User: The target is a CPCC family cysteine-rich protein from Proteus mirabilis.

Target sequence: MESFNFSKLIKNSYLERRIKEITGNDIIILNHKDESIIGVSCIACNYIVFESKEDAYYEICPVCMWQNDGKKDNEYSGSNHCTLNDYKNTDEFRKKLILGNEKYVKNIKAI

Starting nanobody, numbered sequentially: QVQLQESGGGLVQPGGSLRLSCAASGTIISINIMGWYRQAPGKERELVASIFSDGVTLYAESVEGRFTISRDNVKNTLYLQMNSLKPEDTAMYYCRDFDTSSWGQGTQVTVSS

A model of the two together, with the target as the first chain:
Amino acid sequence: MESFNFSKLIKNSYLERRIKEITGNDIIILNHKDESIIGVSCIACNYIVFESKEDAYYEICPVCMWQNDGKKDNEYSGSNHCTLNDYKNTDEFRKKLILGNEKYVKNIKAI
Amino acid sequence: QVQLQESGGGLVQPGGSLRLSCAASGTIISINIMGWYRQAPGKERELVASIFSDGVTLYAESVEGRFTISRDNVKNTLYLQMNSLKPEDTAMYYCRDFDTSSWGQGTQVTVSS
């Protein structure tokens, strides 16, 4: 059902809850399983928030607000005014990870 | 696919100690953030302590200084050392893997004289 221009990265469980909140209707969306969502993860928080590497270029992650400018580890990021490692060590970032995000799927690599 | 199994709960007198364990198993394990929650009868589940893969810990104010969270990354096991237990610590304690949002079934801790 391509007629929706919603991001295909948004979990059905989130959409179902939002629709119930807005309309009162209990619906079940069956177009995909949340665990099968495929995309590109934010390098800071590992949530799948971009459809492709091209879509990710210089975009701000909607979960953790890191601007994905290609800088890694201890490379200084002018866009974020810090390094990736420093950003990930902030109390604010850690609290965001504990709170989690109900809209997007977190990328979990197989071992 | 992550399975969590808590153990170590029990009945203890005020001022006593318990050590909770949570064994993580499964075919896919991300162990960046783990933690302990508790739920007393008639109350909402609350975060007690969390630990990141780099060793940073966060504690609820009500348990800071009395509880210590730790993890053994080789055994994929999370621990909660609970000292100076009080009746208000009585609750079902749950282990959580924040990366998969997986929960264990819980272990009961009861503190009473």

Expert: All structures and outcomes here are computed predictions, untested by experiment.

User: Does S50L/F98I/D99M tend to improve or spoil binding?

Expert: It is predicted to spoil it, so the starting nanobody remains the working design. In CDR3, F98 rests on target I98 and D99 forms a salt bridge with target K106, while S50 in CDR2 grazes target I98. The variant has no reliable pose, but losing the ring and the charge may both hurt.

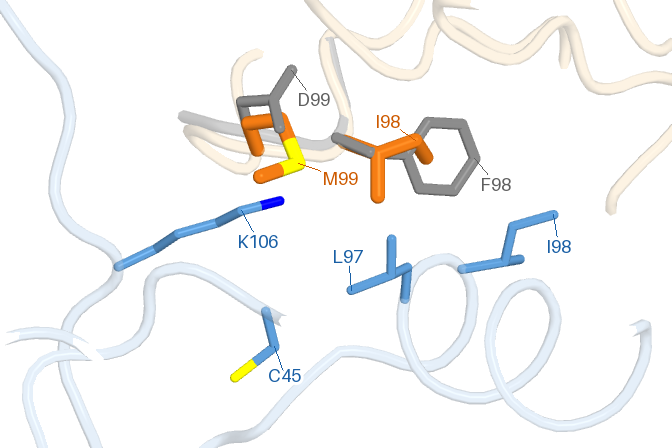
F98I and D99M near target I98 and K106, with old side chains gray, new ones orange and target residues blue. In every panel, a dashed line is a polar contact in that particular model; the discussion ignores those that don't recur across predictions.

User: Does V56Y gain or lose affinity?

Expert: It gains predicted affinity and becomes the working design. Valine in CDR2 touches only R94 on the target's helix. Tyrosine keeps that contact and also packs against and hydrogen-bonds to target D91, so its longer reach probably helps.

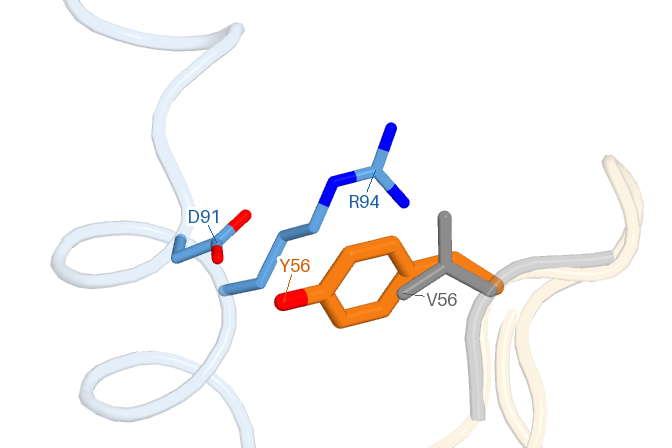
V56Y beside target D91 and R94.

User: Does binding get worse or better with L58F/F98W?

Expert: Better, the predictions say, and both mutations are kept. F58 extends leucine's contact with target K95 to I98. W98 trades contacts with target N101 for hydrogen bonds to the backbone of target L97 and I98. Binder L47 also reaches target I98, though D99 loses its salt bridge. Fuller coverage of the helix may explain the gain.

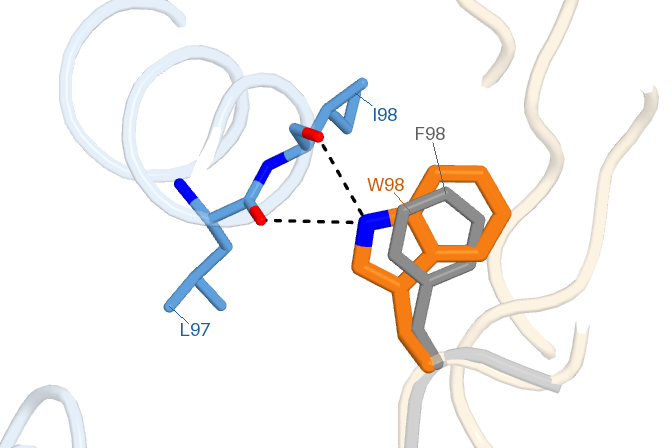
F98W beside target L97 and I98.

User: Claim: F52Y/D54N binds better than the working design. Agree or disagree?

Expert: Disagree; predicted binding is far worse, with no dependable pose. In CDR2, F52 lies against target R94 and I98, and D54 pairs with R94. Removing that charge or adding a hydroxyl to the ring could be responsible.

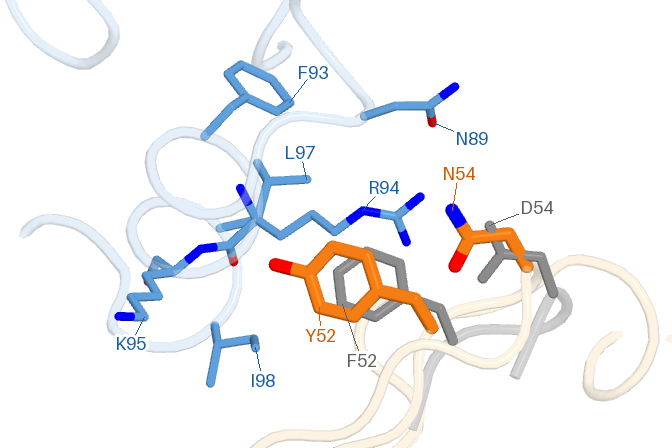
F52Y and D54N near target R94 and I98.

User: Claim: D54S/Y56A/D99N and the working design bind about equally. True or false?

Expert: False; the variant is expected to bind far worse, and its placement is uncertain. D99 only brushes target I108 here, so the likelier costs are D54's salt bridge to target R94 and Y56's hold on target D91 and R94.

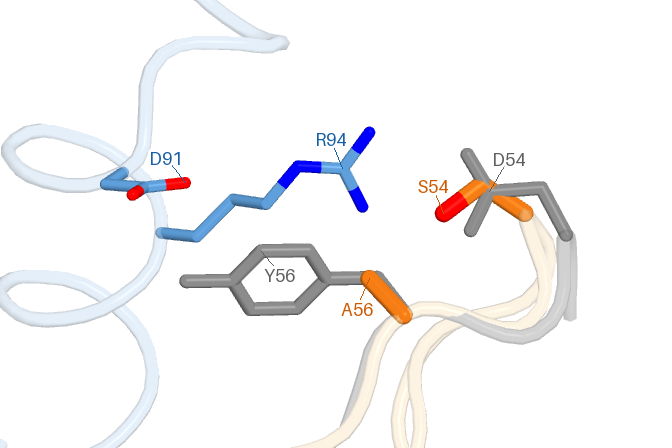
D54S and Y56A near target D91 and R94.

User: Does R96H/W98L/S101R improve or spoil binding?

Expert: It improves modelled binding, and all three CDR3 mutations carry forward. Serine 101 hardly reaches target I108, whereas arginine lies along V105 and I108 in the target's loop and hydrogen-bonds to the K106 backbone. L98 gives up tryptophan's backbone bonds to pack against target N101 and K106, and H96 grazes N101. Binder Y37 gains a hydrogen bond to target N101, while Y56 loses its bond to D91. The loop contacts may help, but no mutation is tested alone.

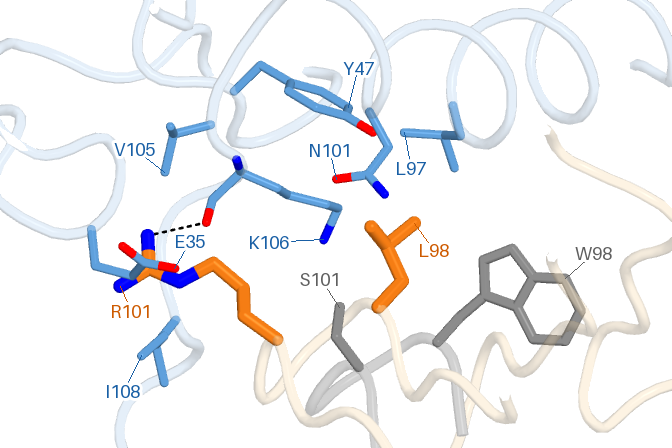
W98L and S101R near target N101, V105, K106 and I108.

User: Does F52E/Y56A/H96L gain or lose affinity?

Expert: It loses much of its predicted affinity and has no convincing pose. H96 contributes little contact, but F52 and Y56 together cover target D91, R94, L97 and I98. Removing both rings and putting a charge beside that hydrophobic patch probably hurts.

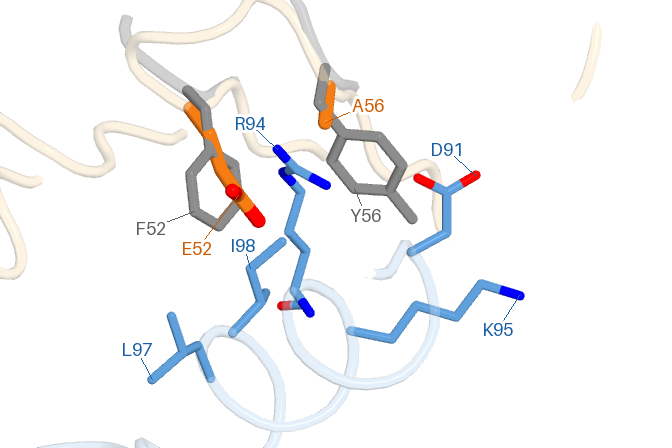
F52E and Y56A near target D91, R94, L97 and I98.

User: Is binding worse or better with I33V/Y56F/F58D?

Expert: Worse, by prediction. Position 33 in CDR1 touches the target only lightly either way, and F56 still packs on target D91 and R94, adding K95. D58 keeps target K95 but loses I98 and L99, suggesting that aspartate is a poor cover for these hydrophobic residues.

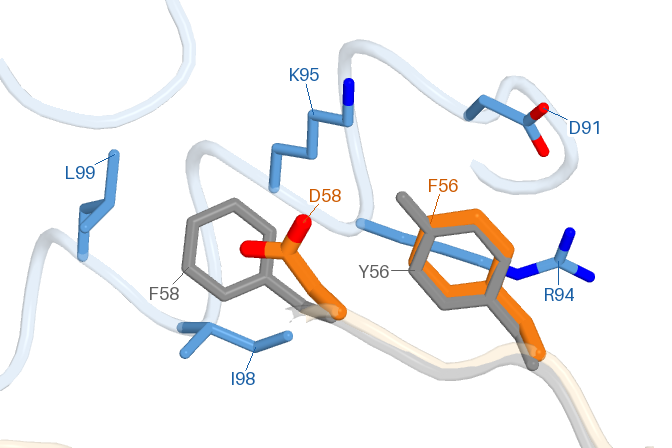
Y56F and F58D near target D91, K95, I98 and L99.

User: Claim: Y56G/R101G is the better binder. Agree or disagree?

Expert: Disagree; computed binding is far worse. G56 loses target D91 and only skims R94, while G101 loses the target's loop entirely. Binder Y37, F58 and L98 also shed contacts, although L98 picks up target I98. The design seems to loosen on both helix and loop.

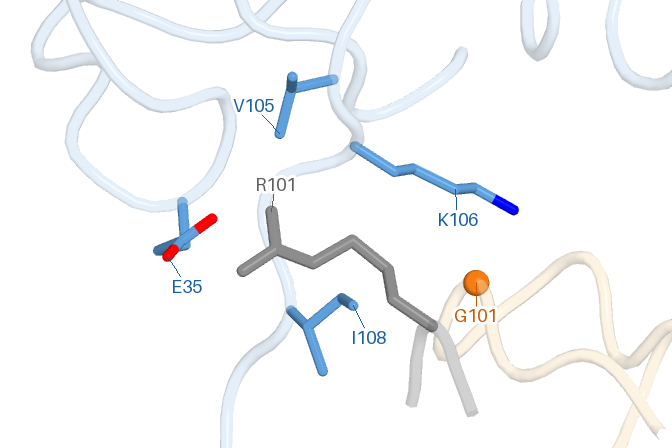
R101G near target V105, K106 and I108.

User: Claim: I33T/Y56A/R101G binds about as well as the working design. True or false?

Expert: False; it is predicted to bind far worse, without a trustworthy pose. I33 only brushes target L97 and I98, so removing the long side chains at binder 56 and 101 is again the likelier cause.

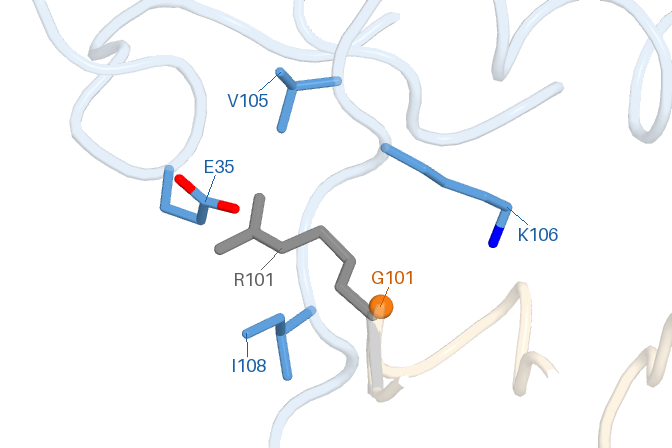
R101G beside target E35, V105, K106 and I108.

User: Does F58L/D99N/T100I improve or spoil binding?

Expert: It spoils predicted binding badly. L58 retains target K95 but lets go of I98 and L99. In the working design, D99 forms salt bridges with target K106 and K109, whereas N99 makes just a hydrogen bond to K106. I100 loses threonine's faint contact with target I108. Reduced packing and lost charge pairing may both count.

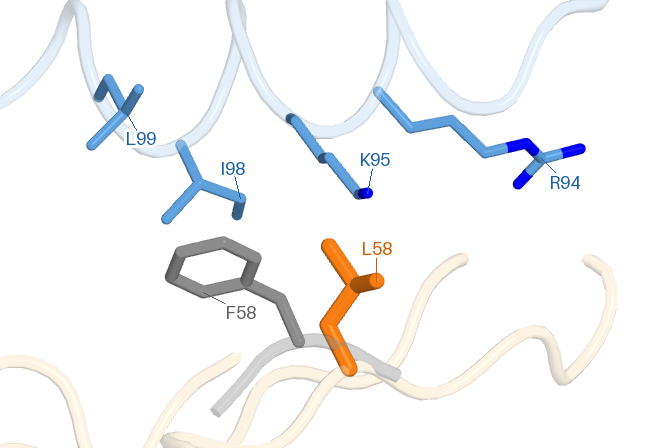
F58L beside target K95, I98 and L99.

User: Does I29L/D54T/R101P gain or lose affinity?

Expert: It is expected to lose a great deal, and no clear pose emerges. I29 in CDR1 normally touches target I111. Threonine cannot replace D54's salt bridge to target R94, and proline lacks R101's reach along the target's loop, so either might explain it.

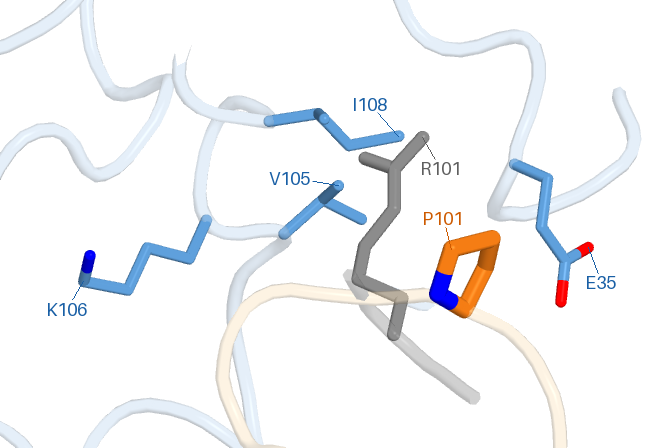
R101P near target V105, K106 and I108.

User: Does binding get worse or better with S30N/F52L/L98W?

Expert: Better in the predictions, making this the working design. N30 in CDR1 just reaches target K109, where serine had no steady contact. L52 keeps target R94 and I98 but drops L97. W98 gives up target K106, packs against I98 and N101, and hydrogen-bonds to the I98 backbone. Binder Y37 adds a hydrogen bond to target E102, and D54 and Y56 add packing. A snugger fit on the helix is plausible, though the credit cannot be divided.

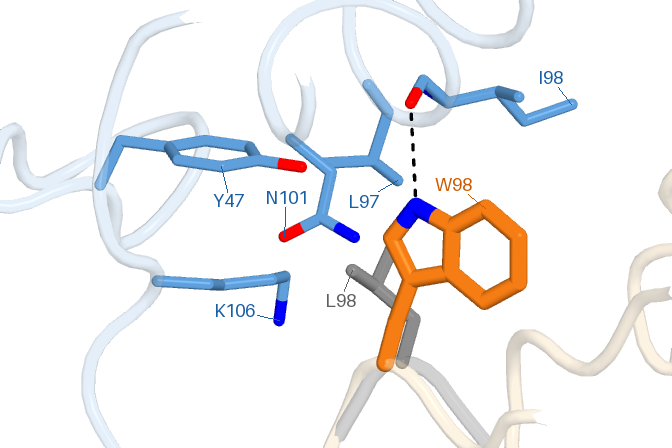
L98W beside target I98, N101 and K106.

User: Claim: Y56L/F58L/T100V is the better binder. Agree or disagree?

Expert: Disagree; modelled binding is far worse, and the pose is unreliable. T100 scarcely meets the target, but Y56 and F58 span target D91, R94, K95, I98 and L99. Two leucines probably cannot cover that much helix.

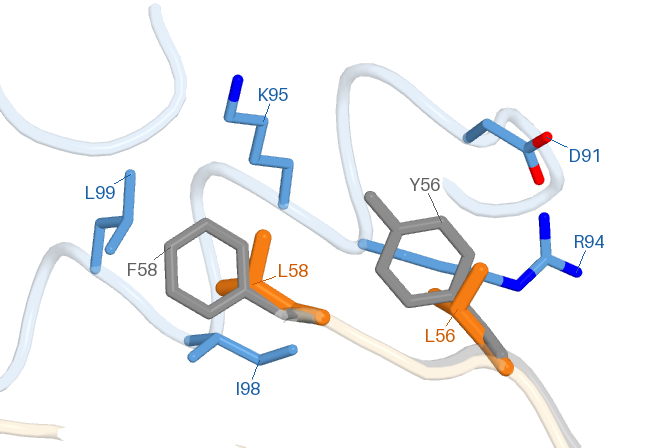
Y56L and F58L near target D91, R94, K95, I98 and L99.

User: Claim: Y56K/D99M and the working design bind about equally. True or false?

Expert: False; predicted binding is far worse, with no settled pose. Lysine would put a positive charge near target R94 and K95 in place of Y56's ring, and methionine cannot form D99's salt bridges with target K106 and K109.

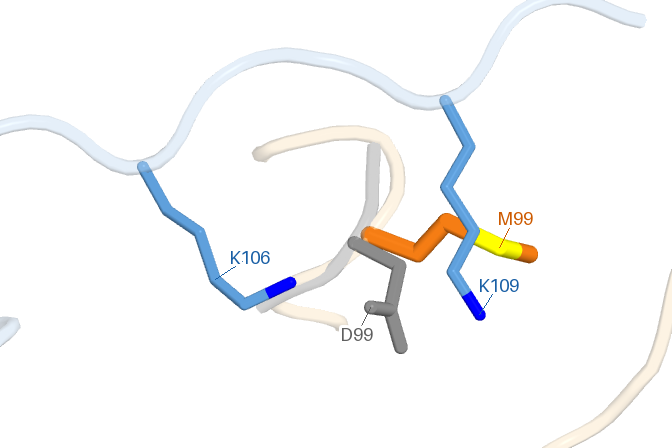
D99M near target K106 and K109.

User: Does T27H/I29L/D99Y improve or spoil binding?

Expert: It is expected to spoil it severely, leaving the pose in doubt. In CDR1, T27 rests on target I111 and I29 grazes it. Disturbing them may matter, as may removing D99's charge from the two target lysines.

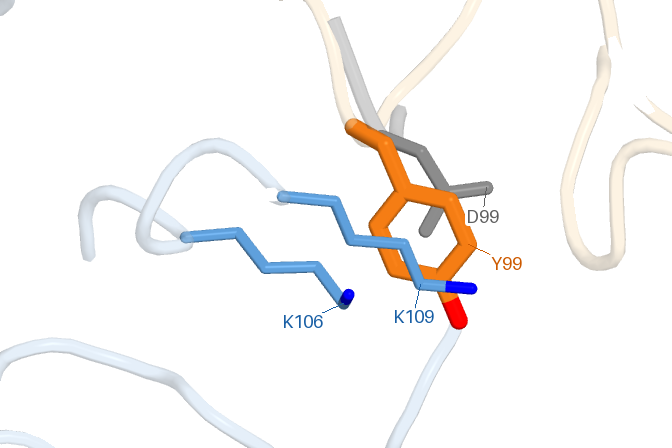
D99Y near target K106 and K109.

User: Does D54E/R101E gain or lose affinity?

Expert: It loses predicted affinity heavily and has no credible pose. E54 keeps its charge, but may be too long to pair with target R94 as D54 does. R101 hydrogen-bonds to the backbones of target E35 and K106, and glutamate cannot donate those bonds.

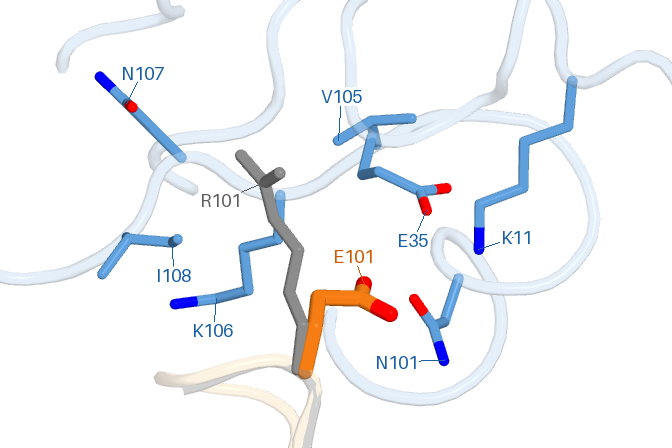
R101E near target E35, V105, K106 and I108.

User: Which design is best overall, and what does this target want?

Expert: The best carries S30N/F52L/V56Y/L58F/R96H/F98W/S101R. It is predicted to bind far better than the start, with moderate confidence in its interface.

Final sequence: QVQLQESGGGLVQPGGSLRLSCAASGTIININIMGWYRQAPGKERELVASILSDGYTFYAESVEGRFTISRDNVKNTLYLQMNSLKPEDTAMYYCHDWDTRSWGQGTQVTVSS

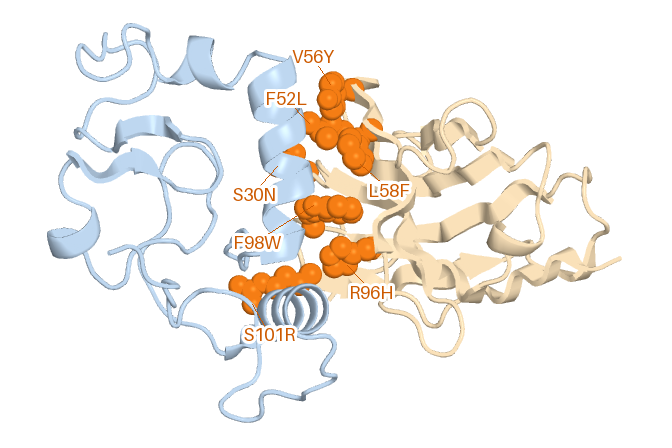
The final complex, with the target pale blue, the binder pale orange and side chains that differ from the start as orange spheres.

The predictions favor covering the target's helix around R94 and I98 with aromatic rings at binder 56 and 58 and a hydrophobic side chain at 52. Binder 98 takes tryptophan or leucine in improved designs, while Y37 and H96 supply hydrogen bonds to target N101. Charge pairing favors binder D54 opposite target R94 and D99 opposite K106 and K109. Arginine at binder 101 suits the target's loop, packing along V105 and I108 while bonding to backbone.

The predictions argue against shrinking binder 56 or 58, putting acids at 52 or 58, and replacing D54, D99 or R101. Only V56Y is tested alone, so the other preferences are inferred from combined mutations.